Editing an antibody Fv against endodeoxyribonuclease RusA

The target is endodeoxyribonuclease RusA, whose residues carry no prefix: MAKIWKYTIDLPPMGTPRPRTRRLDDGRTITYYDRAYSEYLDAIQARLIRDKAINDDFFDVVNTELGVKAEVMFYVQAPRSQNRLKKLTRTTAPDIDNLLKAVLDGIFRGLEVKDSRIAMVSMAKFQEIDNPRTEIVLRGIE

The starting Fv has heavy (H:) and light (L:) chains, each numbered sequentially: VH: QVQLVQSGAEVKKPGASVKVSCKAFGYTFTEDSIHWVRQAPGQGLEWVGWINPEYGLTNYAQKFQGRVTMTRDTSISTAYMELSRLRSDDTAVYYCAREDSDIRAFDIWGQGTMVTVSS VL: DIQMTQSPSSVSASVGDRVTIACRASESIDYALNWYQQRPGKAPQLLIYAASQLQSGVPSRFSGSGSGTDFTLTINSLQPEDFATYYCQQDKRSPLTFGGGTKLEIK

Predicted structure:
């Protein structure tokens, strides 16, 4: 039987930003991300915990011998001034690779199993006015 | 000139709701987060929560969870805080403040909005 | 939640004095500590960020120091306009929290 894990993140999709640096008084330079990004990852993790989404089905999928295919649909927030979408696809920022990195960072955060298990990816970036979200399917490769 | 301008004072009865607005001028509204901080008469500063205007992501202090909603309208560079089921100990000045993302501090504050809850 | 404790809660001082205000975090916040000044009837204003960095336009008589859990704000050669309430605030993680404040009064 095909091993599948599905989850919807009901947050407006956010891409991984460029990291920031700060020089401390002791001469060290530290690297950090915007508060919005760190809280986005926290919010993903909190939803996964609330929904008990990191479960046996998840591990069955990610531990598949041949690896995992990720199928990801991003519904990026469109401006509210649009009463109706002119087109379904989003051809402006954020970049789809940054969106993927952020979602995978959130899902795999703190797990022993790593997102390097993902060997194949299919993804699309759409616009959304009222229901911005990320829909993800992890599928064991057979 | 960079500034935050808040809506005017409100007088409410217990059980009602209040919605305070915070309009941003002189900077790109979506680049920096907006925090809400309140101060009861003669008391210190209390963090209520924040909103990221670009993505609409919010986080609220636990004591306000379930009673506060923070929103924004990026087309008019305005953030909102709505507090419901008001009680007398919600009487305070409510400030909005911009968190500059480079320094992680509240570098611009609104003038404050007095909300009075009384019978 | 990270608790911020300020001391003293109030201090009386004269123009020209040196004043030191302490702030302690309930756990390490590294350098994630800001200081604000609030004059009566006014909104707070940022003085110091990242424990020791002076905000643009703030007089050099203000300085901040510390890291981890113990921080200080120092005002050298106190001026009449410095009589206000001072707050520390941690920005390490939500919920963001303030110290209880220190009221600086003229002697």

Every binding outcome here is computed from predicted structures, and nothing is measured.

The first mutant, H:W50K/L:D91W, is set against the starting design, and its predicted binding is far inferior. Originally H:W50 lies against R35, A36 and E39 and hydrogen-bonds to E39, while L:D91 makes a backbone hydrogen bond to R35. The mutant cannot be placed reliably on the target. Lysine may bring an unwelcome positive charge to R35, and the new tryptophan may crowd it. The starting Fv remains the working design.

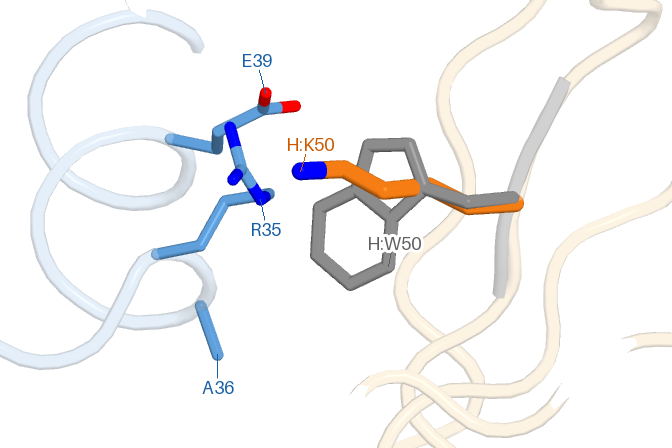
H:W50K is overlaid on the earlier pose near R35, A36 and E39, with the old side chain gray, the new one orange and target residues blue. The close-ups each come from a single predicted structure, whose polar contacts are dashed; the text goes by what most predictions agree on, which may be fewer bonds.

Against the working design, H:H35K/H:L57K loses heavily on predicted affinity. H:H35 grazes target R35 and H:L57 rests on E39 and Y40, but the mutant has no dependable binding geometry. Repulsion from R35 and lost hydrophobic packing are both plausible causes.

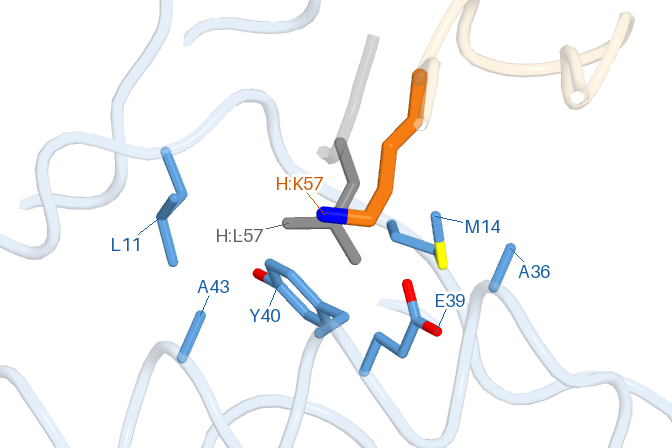
H:L57K is shown with M14, A36, E39 and Y40.

Put simply, L:A50V/L:L96W is predicted to make the Fv stick much less tightly. L:A50 sits against R22 and L:L96 against R35. Both replacements are larger, so crowding is a reasonable guess, although the mutant's placement is too uncertain to show it.

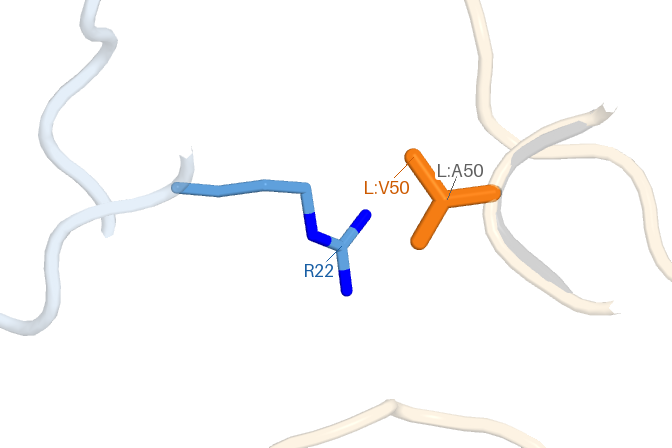
L:A50V is overlaid on the earlier pose beside R22.

Compared with the working design, H:L57V has inferior modelled binding. Valine is shorter than leucine and may not reach E39 and Y40 as well, but no trustworthy pose emerges to confirm this.

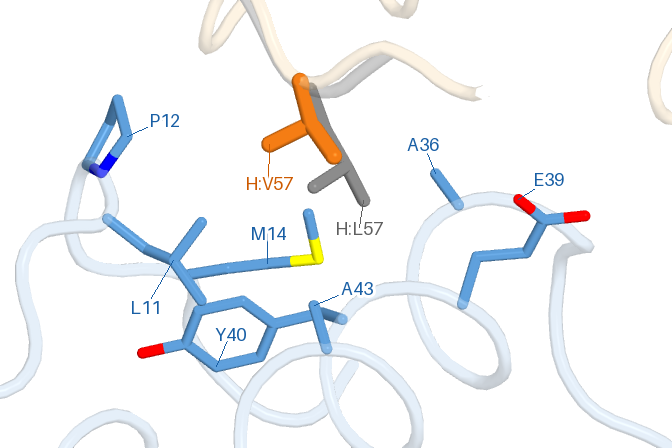
H:L57V is overlaid on the earlier pose near M14, A36, E39 and Y40.

H:E31D ties with the working design on predicted affinity. Neither glutamate nor aspartate at this CDR-H1 position keeps a steady contact with the target, which probably explains why length matters so little. The edit is set aside.

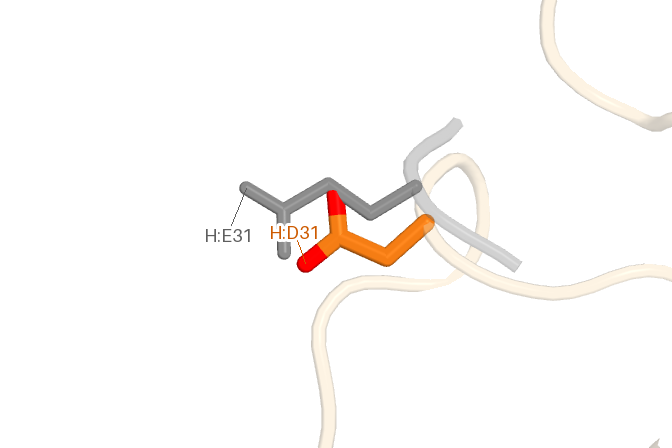
H:E31D is shown with no target residue near enough to draw.

H:S33N is expected to make the Fv stick more tightly. Serine at this CDR-H1 position has no lasting target contact, whereas asparagine hydrogen-bonds to D34. Its longer side chain apparently brings an amide donor within reach of the carboxylate. This mutant becomes the working design.

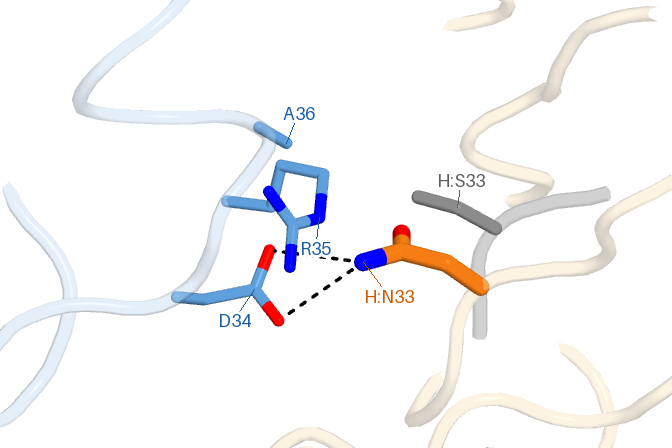
H:S33N is shown with D34, R35 and A36.

When H:S101R is set against the working design, their predicted binding is indistinguishable. The CDR-H3 serine only brushes R20, Y32 and D34. Arginine packs against R20 but also brings like charges together, so gain and penalty may cancel. Serine stays.

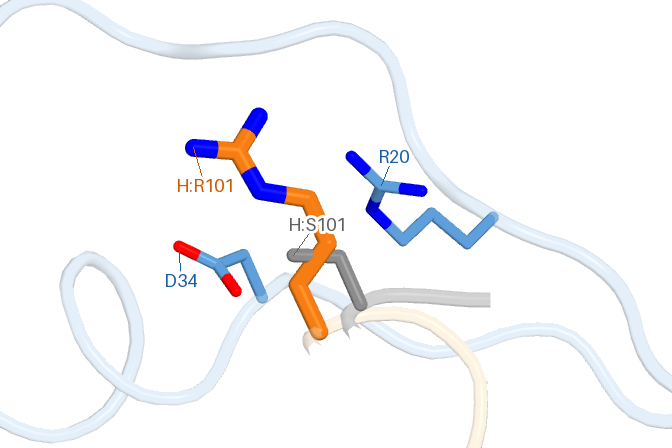
H:S101R is shown with R20 and D34.

H:Y55R/H:I103V loses by a wide margin on computed affinity. Beforehand, H:Y55 rests on M14 and H:I103 makes a backbone hydrogen bond to R22; afterwards, the Fv has no convincing pose. Arginine may suit the nonpolar methionine poorly, but its effect cannot be separated from that of the valine.

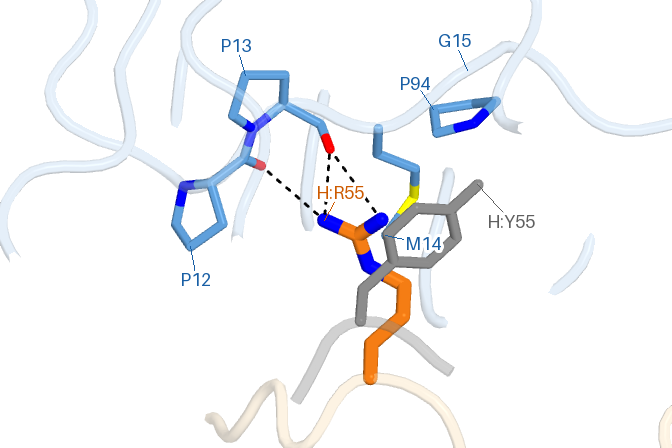
H:Y55R is shown with P13, M14, G15 and P94.

H:I103L is predicted to tighten the Fv's hold. Both residues make the same backbone hydrogen bond from CDR-H3 to R22, so the contacts do not explain the gain. Leucine branches farther from the backbone and might let the loop settle more comfortably. The edit joins H:S33N in the working design.

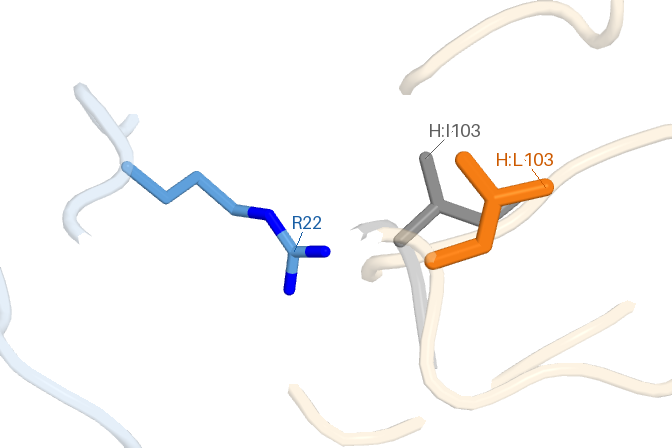
H:I103L is shown beside R22.

Next to this working design, L:Y31L shows inferior predicted binding. Leucine still touches target L24, as the tyrosine does, but neighbouring L:D30 loses its salt bridge to R28. The aromatic ring may help position CDR-L1 for that pairing, a reminder to look beyond the edited residue. Tyrosine is kept.

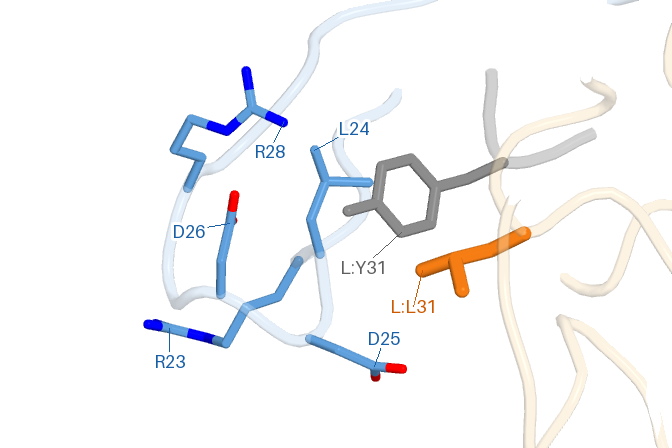
L:Y31L is shown with target residues L24, D25 and R28.

H:Y55F/H:D102M loses badly on modelled affinity. Phenylalanine keeps the contact with M14 but not with P13. Methionine preserves the backbone hydrogen bonds to R22 and Y32, yet merely lies against R20, where aspartate forms a salt bridge. Elsewhere, H:N33 and H:S101 lose their hydrogen bonds to D34, and H:L57 leaves Y40. Removing a charged anchor could loosen this whole region, though neither edit is tested alone.

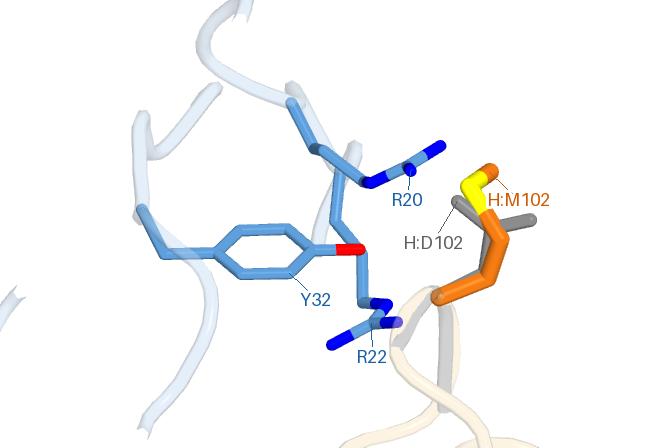
H:D102M is shown with R20, R22 and Y32.

Together, H:E31D/H:L57V/L:Q53F are predicted to make the Fv stick more tightly. H:D31 still has no steady partner. H:V57 trades leucine's contacts with A36, E39 and Y40 for M14, while H:Y55 leaves P13 and gains a hydrogen bond to the G15 backbone. In CDR-L2, a glutamine that skims D25 becomes a phenylalanine lying against R22, and aromatic rings often pair well with arginine.

Tried singly on the starting design, H:E31D is neutral and H:L57V unfavorable. That suggests a role for L:Q53F, but the background has changed and no mutant isolates it. All three edits enter the working design.

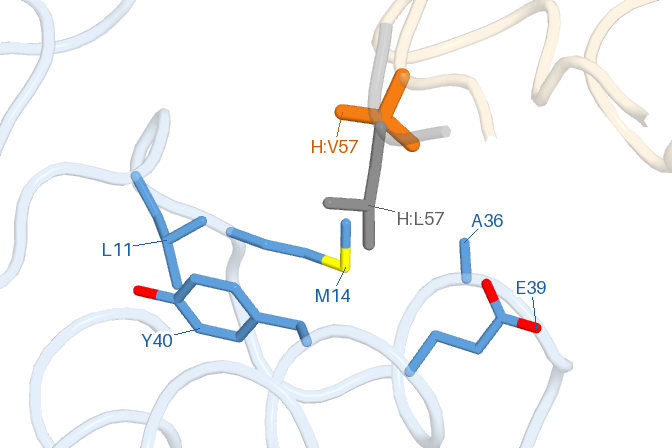
H:L57V is shown with M14, A36, E39 and Y40.

L:D30Y is weighed against the working design, and its predicted binding proves far inferior. Aspartate forms a salt bridge with R28, whereas tyrosine finds no stable contact. The hydrogen bond from H:Y55 to G15 and the packing of H:R104 against Y32 also disappear, so this light-chain charge pair may steady the orientation of the whole Fv.

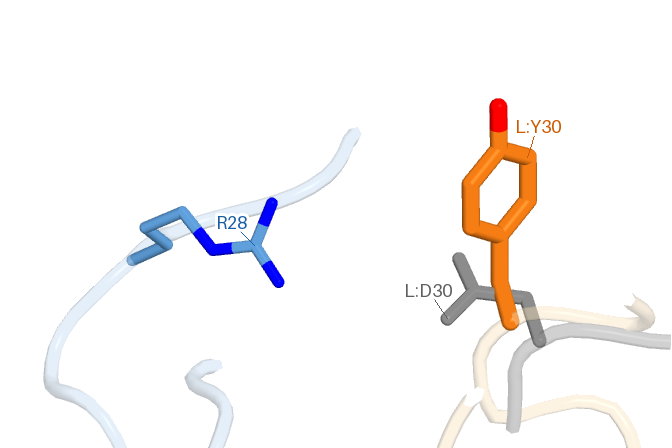
L:D30Y is shown beside R28.

Against the working design, H:N59Y/L:L96I wins on predicted affinity. At H:59 a hydrogen bond to E39 gives way to a glancing touch, and at L:96 the packing against R35 becomes marginal. H:W50 also loses its packing and hydrogen bond with E39, while L:S94 gains a backbone hydrogen bond to that residue. These changes are mostly losses and do not readily explain the result, though the target helix may sit more favorably. Both edits are carried forward.

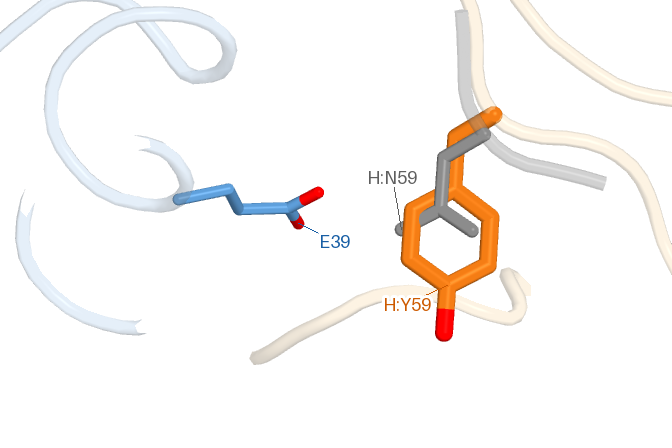
H:N59Y is shown beside E39.

H:D31E/H:Y59N/L:D30S is expected to make the Fv stick far less tightly. H:E31 has no steady contact, H:N59 recovers its hydrogen bond to E39, and H:W50 re-engages E39 as L:S94 loses its backbone bond there. Serine at L:30 gives up the R28 salt bridge, and again H:Y55 loses its bond to G15 and H:R104 its packing against Y32. The resemblance to L:D30Y points toward the missing aspartate, although the two reversions may contribute.

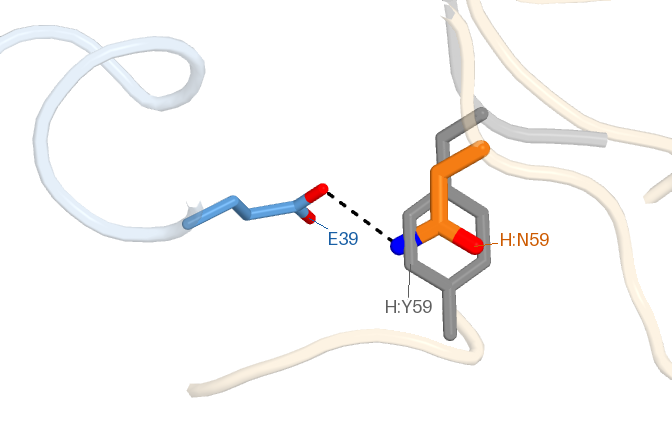
H:Y59N is shown beside E39.

Set against the working design, H:H35R/H:N52Y has far inferior computed binding. H:H35 lies at the edge of target R35, and H:N52 fits against A36. The mutant cannot be positioned with confidence. Arginine may repel R35, as suspected for lysine at the same position, and tyrosine may be too bulky beside A36.

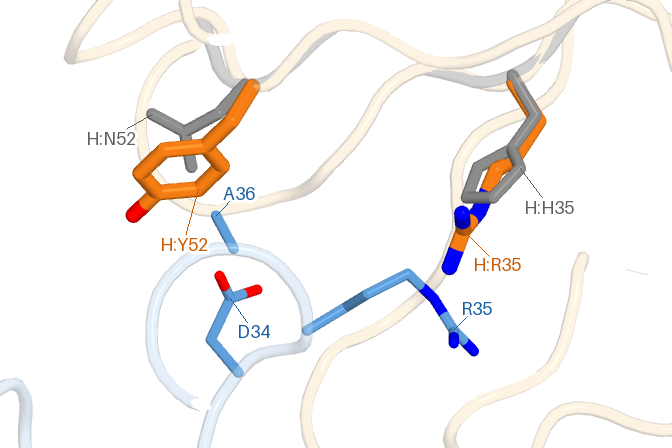
H:N52Y and H:H35R are overlaid on the earlier pose near D34, R35 and A36.

The best design overall carries H:E31D/H:S33N/H:L57V/H:N59Y/H:I103L and L:Q53F/L:L96I. Its interface is modelled with confidence, and its predicted binding is far better than that of the starting Fv.

Its sequence is: VH: QVQLVQSGAEVKKPGASVKVSCKAFGYTFTDDNIHWVRQAPGQGLEWVGWINPEYGVTYYAQKFQGRVTMTRDTSISTAYMELSRLRSDDTAVYYCAREDSDLRAFDIWGQGTMVTVSS VL: DIQMTQSPSSVSASVGDRVTIACRASESIDYALNWYQQRPGKAPQLLIYAASFLQSGVPSRFSGSGSGTDFTLTINSLQPEDFATYYCQQDKRSPITFGGGTKLEIK

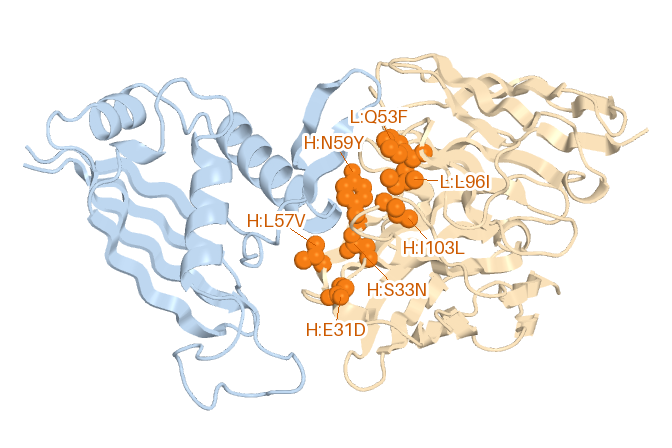
The final complex shows the target in pale blue and the binder in pale orange, with side chains that differ from the start as orange spheres.

For this arginine-rich face of RusA, the predictions favor well-placed acidic side chains: L:D30 against R28, H:D102 against R18 and R20, and H:E99 against R35. The evidence is strongest at L:30, while H:E99 is never varied. They also favor an amide at H:33 to reach D34, leucine at H:103 where the backbone bonds to R22, and tyrosine at L:31 against target L24 and I30. Other aromatic rings supply packing in the final model, with H:W50 on R35 and A36, H:Y55 on M14 and L:F53 on R22.

The predictions disfavor removing the acid at L:30. Judging only from combined edits, they also disfavor losing the acid at H:102, adding positive charge at H:35, H:50, H:55 or H:57, and adding bulk at H:52, L:50, L:91 or L:96, close to R22, R35 and A36.